Biochemist: The site on this bacterial DUF433 domain-containing protein mixes acidic side chains with hydrophobic ones. How does an antibody cover the greasy parts without paying too much to strip water from the carboxylates?

The target sequence is: MTLLDRITVNPLQCGGRPCIRGMRIRVSDVLDLLGAGVEVDEILSDYPDLEREDIHAALLWASRYVNHPRLSA

The starting Fv, with heavy (HC) and light (LC) variable domains, is: VH: QVQLVQSGAEVKKPGSSVKVSCKASGGLFTLLPIHWVRQAPGQGLEWIGRILPLNDSTNYNQKFKGRATITADKSTSTAYMELSSLRSEDTAVYYCARALYRRSGLLSYWGQGTLVTVSS VL: QIQLTQSPSSLSASVGDRVTITCSASSSVSNIYWYQQKPGKAPKAWIYYTSNLESGVPSRFSGSGSGTDYTLTISSLQPEDFATYYCQQKDGAILTFGGGTKVEIK

Folding the sequences together gives this model.
Amino acid sequence: MTLLDRITVNPLQCGGRPCIRGMRIRVSDVLDLLGAGVEVDEILSDYPDLEREDIHAALLWASRYVNHPRLSA
Amino acid sequence: QVQLVQSGAEVKKPGSSVKVSCKASGGLFTLLPIHWVRQAPGQGLEWIGRILPLNDSTNYNQKFKGRATITADKSTSTAYMELSSLRSEDTAVYYCARALYRRSGLLSYWGQGTLVTVSS
Amino acid sequence: QIQLTQSPSSLSASVGDRVTITCSASSSVSNIYWYQQKPGKAPKAWIYYTSNLESGVPSRFSGSGSGTDYTLTISSLQPEDFATYYCQQKDGAILTFGGGTKVEIK
């Protein structure tokens, strides 16, 4: 399983937005926590079902999304 | 400015339940925990539990196991704490509180408190 | 769950006195947080990460300790310091408060 396999997109969940391993936690939720200055260890303490690699996966996924030649309309 | 506004005082009979609300401001309501703490008259602070509104994840003080239920409504940015099977020793001021996101574990913002009086 | 024991439960002191409040944990903790509370008001965050003063906290306050034993010290007590002080720890998602130490005027 690659790091990006941790990011799931299901039209019937999260409004079809990228989420962590089928959970109700979106990539954007992880980014919002990090952007607000919450430390990774604090995120993992509050979200015990998350793994450190999920944080890295969210960041990597977002990096690829931002770098796509056709950013969302 | 983080603000926590709680529902008003309540008088309850033993054996009944109470539900206290806490309306929070801010776009991070869903992503950061909301805690509940109580203080009986002349007594110390007692942590009841907390909720993470994103996924409704909760943790409780073992003392309140089976009696306390913490919930959240993301659409109104409001957390609730319900305490059942009330006894006279549950008479207390009930606070909601949040940590400042950069100071893990420190409850920096407190609601005004809600007095719950349990008397026969 | 970790229990915190504060000592003493109350004390009487005069302005200018040095005051020391202890907080002992039932097992090792990483940090202790302190709150000041005056009657009729919600607690105020006072000290975080054992020794760091919140904004606006006077320099006469200090915190120290490690493992299971922690202290809050007031080097020269002032009239506005008469209050109840609580210690607190966080273990994952679980918080625990000490029983409080009431500092009263002599």

Structural biologist: We can compare each candidate with the best design so far, numbering residues sequentially along each chain rather than by an antibody scheme. All structures and binding effects here come from a computer model, not from measurement.

Biochemist: What does HC Asn55Asp do in CDR-H2?

Structural biologist: Predicted affinity is essentially unchanged. Both residues make a backbone hydrogen bond with target Arg24, and the added negative charge forms no salt bridge with it. Asn55 stays.

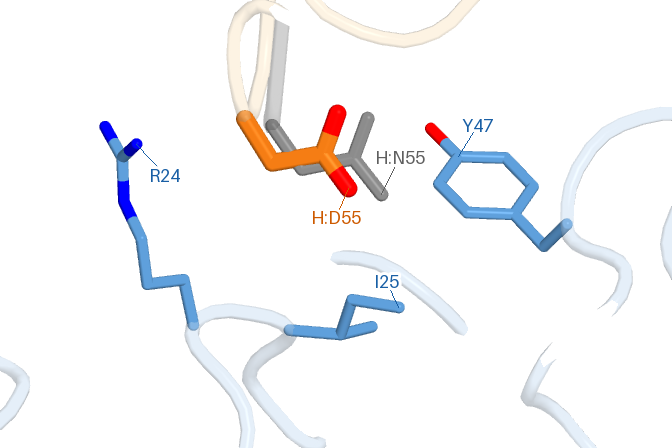
HC Asn55Asp is shown with the old side chain in gray, the new one in orange, and target Arg24, Ile25 and Tyr47 in blue. Throughout, dashed lines are the polar contacts of just the one model drawn; the description keeps to bonds found in a majority of the models.

Biochemist: And HC Leu32Gly, in CDR-H1?

Structural biologist: It performs about the same in silico and is not kept. The leucine only grazes target Leu33 and Val38, and glycine has no steady contact. Neighbors trade interactions, perhaps evenly: HC Leu31, for instance, loses target Asp29 and Tyr47 but gains Ala36.

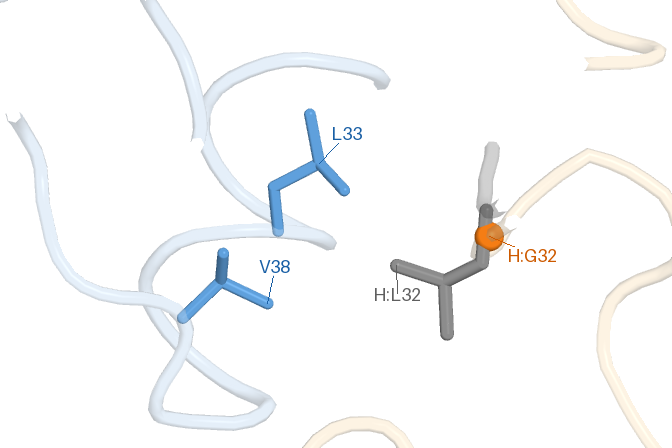
HC Leu32Gly is shown with target Leu33 and Val38.

Biochemist: What about HC Leu31Gly, next door?

Structural biologist: Predicted binding holds level, so Leu31 remains. Packing against target Asp29 and Leu33 disappears, but the backbone hydrogen bond to Tyr47 survives. A new salt bridge from HC Arg50 to target Asp46 may compensate.

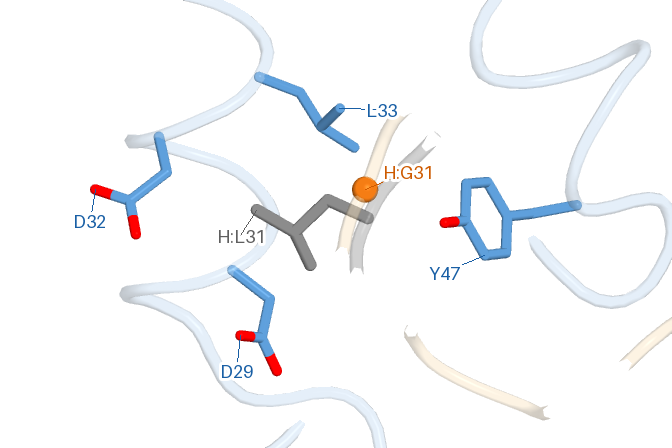
HC Leu31Gly appears beside target Asp29, Asp32, Leu33 and Tyr47.

Biochemist: How does HC Leu52Pro fare in CDR-H2?

Structural biologist: It underperforms in silico and is dropped. Leucine rests against target Asp46 and Tyr47, whereas the proline candidate cannot be placed reliably. Proline may sacrifice that packing or distort the backbone.

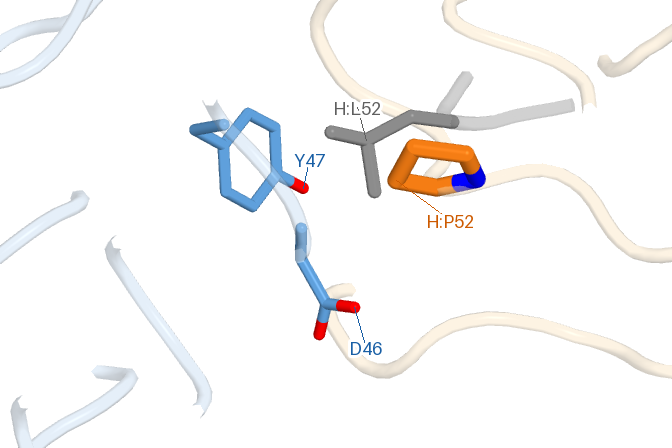
HC Leu52Pro is drawn with target Asp46 and Tyr47.

Biochemist: And HC Tyr101Asp, in CDR-H3?

Structural biologist: Predicted affinity hardly moves, and the starting design stands. Tyrosine lies against target Ala36 and Gly37, while aspartate only skims those residues and Val38. The ring apparently contributes little.

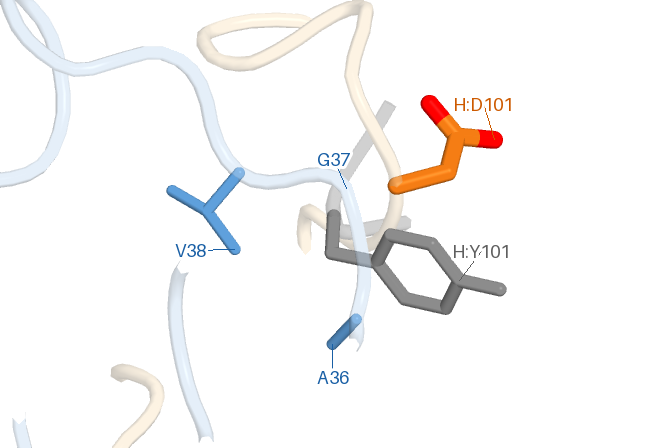
HC Tyr101Asp is shown near target Ala36, Gly37 and Val38.

Biochemist: What happens with HC Pro33Glu, in CDR-H1?

Structural biologist: It is predicted to diminish binding sharply and is rejected. Proline sits against target Asp46, so glutamate would probably bring two negative charges together while also loosening the loop. That is an inference, since the candidate has no trustworthy bound structure.

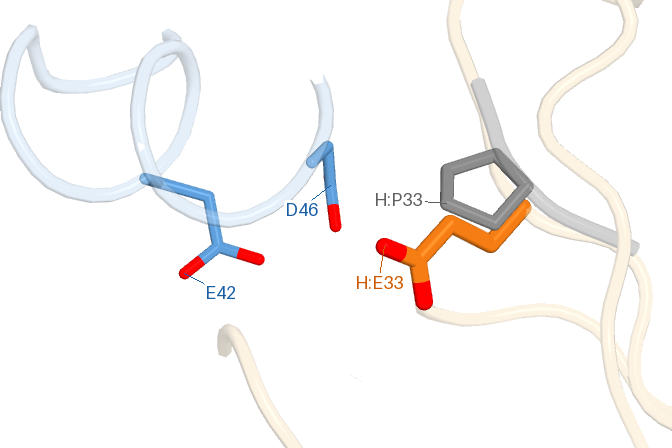
HC Pro33Glu is laid onto the earlier design's pose, beside target Glu42 and Asp46.

Biochemist: What about HC Asp56Ile, in CDR-H2?

Structural biologist: The computed result is a tie, so Asp56 stays. Its salt bridge to target Arg24 is lost, and isoleucine finds no lasting partner. That bridge may be worth little, or a new one between HC Arg50 and target Asp46 may offset it.

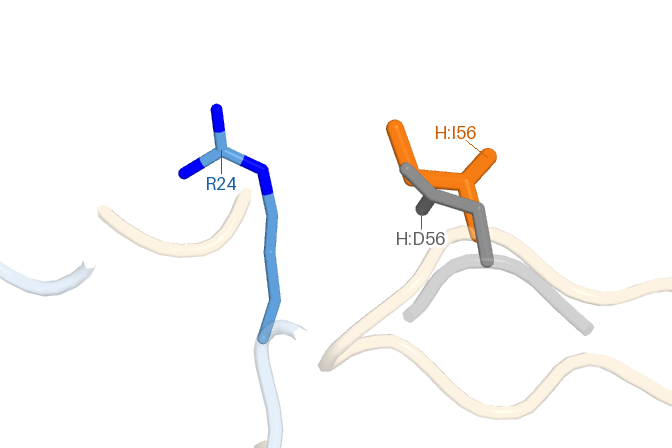
HC Asp56Ile appears with target Arg24.

Biochemist: What does LC Ala93Pro do in CDR-L3?

Structural biologist: It is predicted to boost binding greatly and becomes the best design so far. Alanine merely brushes target Ser45, whereas proline nestles against target Pro48. The ring offers more nonpolar surface without adding charge, and it may also hold the loop in a suitable shape.

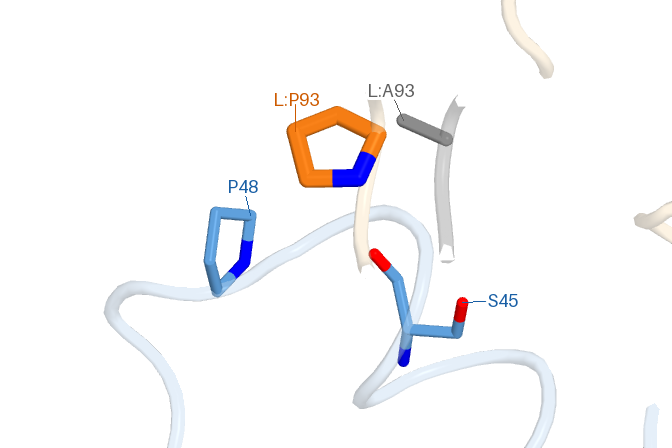
LC Ala93Pro is shown with target Ser45 and Pro48.

Biochemist: On that background, how about HC Arg103Tyr, in CDR-H3?

Structural biologist: Predicted affinity is similar, and Arg103 is retained. Either residue makes only glancing contact with target Glu42, so there is no salt bridge to lose with the positive charge.

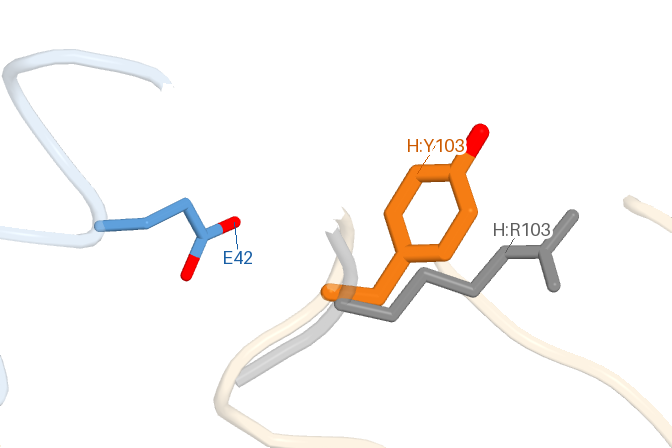
HC Arg103Tyr is drawn beside target Glu42.

Biochemist: And HC Leu52Tyr?

Structural biologist: Predicted affinity is far lower, so leucine stays. It leans on target Tyr47 in this background, and the tyrosine candidate yields no dependable pose. The larger ring may not fit; together with the proline result, this suggests a need for leucine's size and shape.

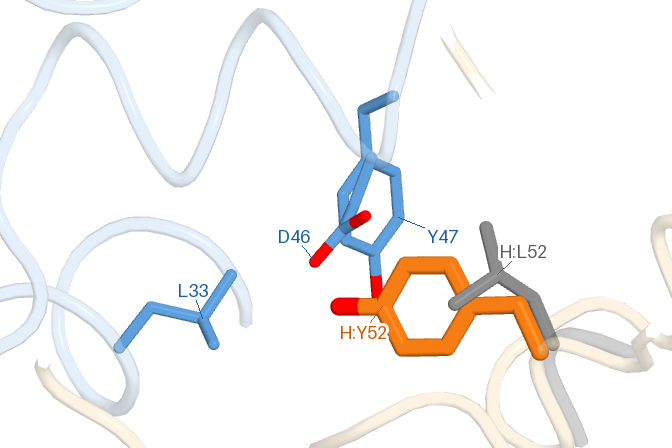
HC Leu52Tyr is laid onto the earlier design's pose, with target Leu33, Asp46 and Tyr47.

Biochemist: How does HC Leu54Phe compare, in the same loop?

Structural biologist: It comes out about even in silico and is not adopted. Both side chains cover target Ile25 and Tyr47, with phenylalanine exchanging Asp29 for Arg24. Elsewhere, CDR-H1 gains packing while LC hydrogen bonds to target Glu42 and Ser45 vanish, changes that may cancel.

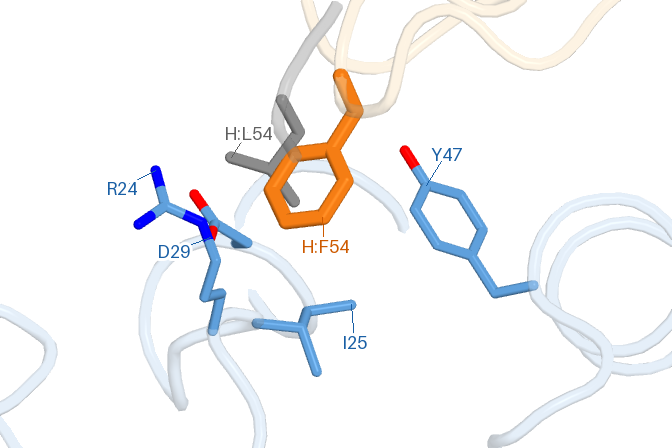
HC Leu54Phe appears among target Arg24, Ile25, Asp29 and Tyr47.

Biochemist: What about LC Tyr49Asn, in CDR-L2?

Structural biologist: Binding is predicted to stay much the same, and Tyr49 remains. The shorter asparagine loses the hydrogen bond to target Glu42 and makes no stable replacement, so that bond seems dispensable here.

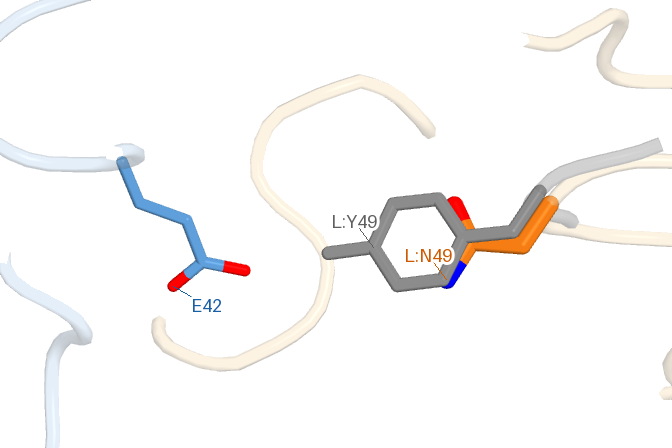
LC Tyr49Asn is shown with target Glu42.

Biochemist: And HC Tyr101Pro?

Structural biologist: This candidate outperforms the best design so far in silico and replaces it. In this background tyrosine only skims target Ala36 and Val38, while proline settles against Val38. HC Arg102 gains packing with target Glu39 and a backbone hydrogen bond to Glu42, and HC Leu28 reaches target Ala36, although LC Tyr49 loses its hydrogen bond. Since aspartate was neutral earlier, the benefit probably reflects proline's packing and backbone restraint more than removal of the aromatic ring.

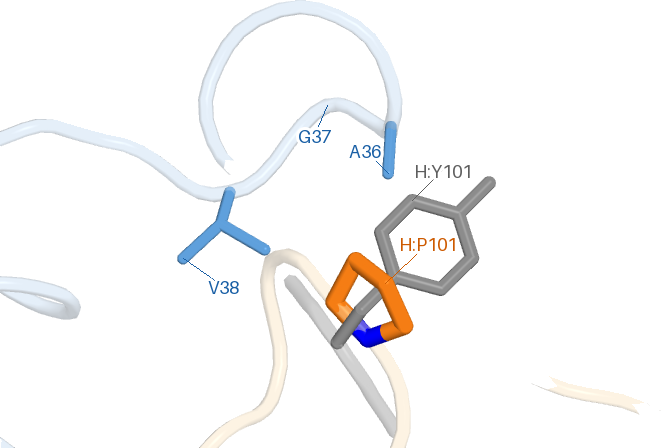
HC Tyr101Pro is drawn with target Ala36, Gly37 and Val38.

Biochemist: With both new prolines in place, what does HC Ser104Gly do in CDR-H3?

Structural biologist: Predicted affinity is higher, and the mutation is carried forward. Glycine gives up serine's side-chain hydrogen bond and packing with target Glu42 but keeps the backbone hydrogen bond. HC Pro101 and Arg102 now press against target Gly37, and LC Tyr49 regains its bond to target Glu42. Removing the side chain plausibly lets the loop seat more closely.

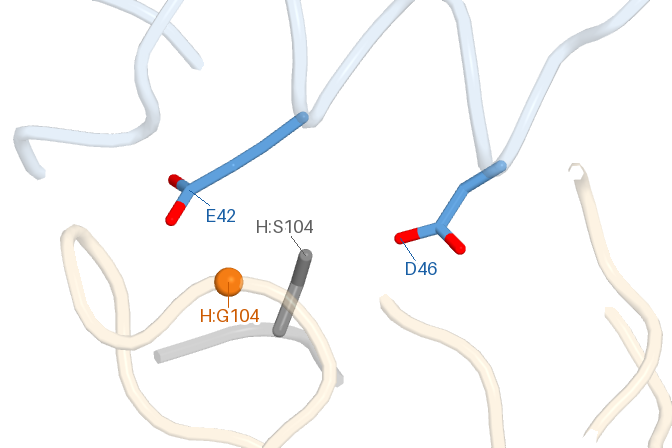
HC Ser104Gly appears beside target Glu42 and Asp46.

Biochemist: How about HC Leu28Asp, in CDR-H1?

Structural biologist: It is predicted to diminish binding and is discarded. Leucine's nonpolar contact with target Ala36 goes, and aspartate holds on to nothing. HC Arg102 and Arg103 also lose their backbone hydrogen bonds to target Glu42. A new salt bridge from LC Lys90 to that glutamate apparently cannot make up the difference.

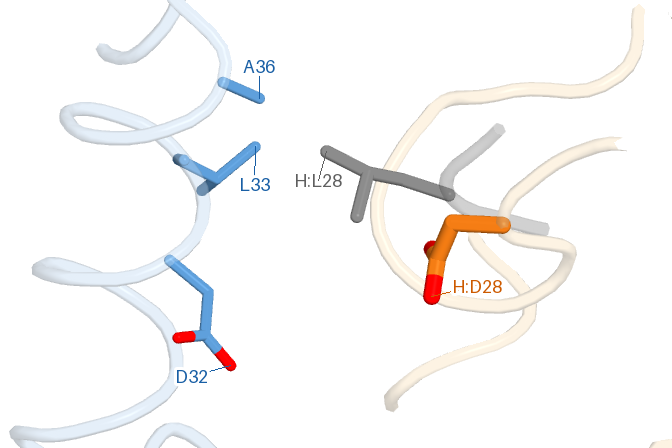
HC Leu28Asp is shown near target Asp32, Leu33 and Ala36.

Biochemist: And HC Pro33Asp?

Structural biologist: It underperforms by a wide margin in silico, so proline stays. Proline still rests against target Asp46, while the candidate has no convincing placement. As with glutamate, charge repulsion is a likely cause, though neither mutation separates that from the loss of proline's rigidity.

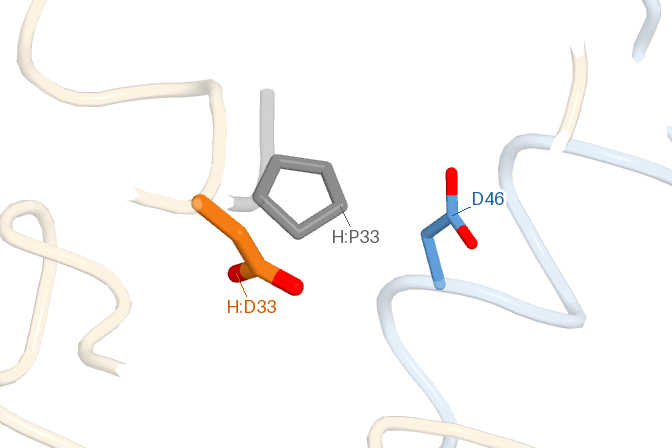
HC Pro33Asp is drawn with target Asp46.

Biochemist: Which design comes out best overall?

Structural biologist: The one combining HC Tyr101Pro/Ser104Gly with LC Ala93Pro. Its predicted affinity is far higher than the starting design's, and its interface is modelled with confidence.

Its sequence is: VH: QVQLVQSGAEVKKPGSSVKVSCKASGGLFTLLPIHWVRQAPGQGLEWIGRILPLNDSTNYNQKFKGRATITADKSTSTAYMELSSLRSEDTAVYYCARALPRRGGLLSYWGQGTLVTVSS VL: QIQLTQSPSSLSASVGDRVTITCSASSSVSNIYWYQQKPGKAPKAWIYYTSNLESGVPSRFSGSGSGTDYTLTISSLQPEDFATYYCQQKDGPILTFGGGTKVEIK

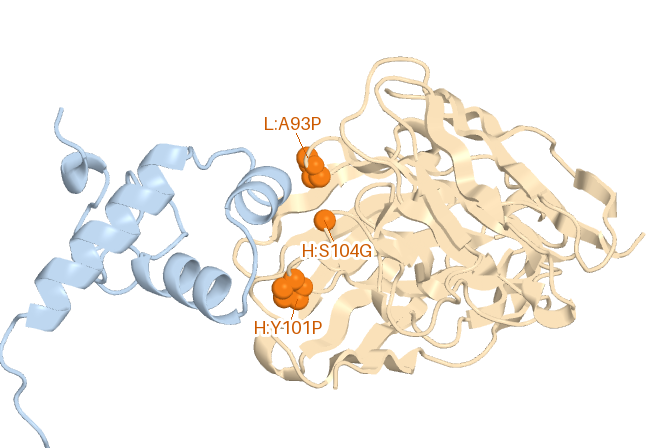
The whole final complex shows the target in pale blue and the binder in pale orange, with side chains that differ from the start as orange spheres.

Biochemist: So what does this target want from a binder?

Structural biologist: The predictions favor compact nonpolar side chains and closely fitting loops. HC Leu28 covers target Ala36, HC Pro33 meets target Asp46, and HC Leu52 lies against target Tyr47. HC Leu31 and Leu54 add packing but tolerate glycine and phenylalanine, respectively.

In CDR-H3, they favor proline at HC 101, against target Gly37 and Val38, and glycine at HC 104, with target Glu42 held by backbone hydrogen bonds from HC 102 to 104. Proline is also preferred at LC 93, although its contact with target Pro48 is not evident in the final model. Nearby, LC Lys90 pairs with target Asp46 and joins LC Gly92 in hydrogen bonding to target Ser45.

The predictions argue against acidic residues at HC 33, aspartate at HC 28, and proline or tyrosine at HC 52. Individual polar side-chain contacts, such as those of HC Asp56 and LC Tyr49, appear to matter less than how the loops fit.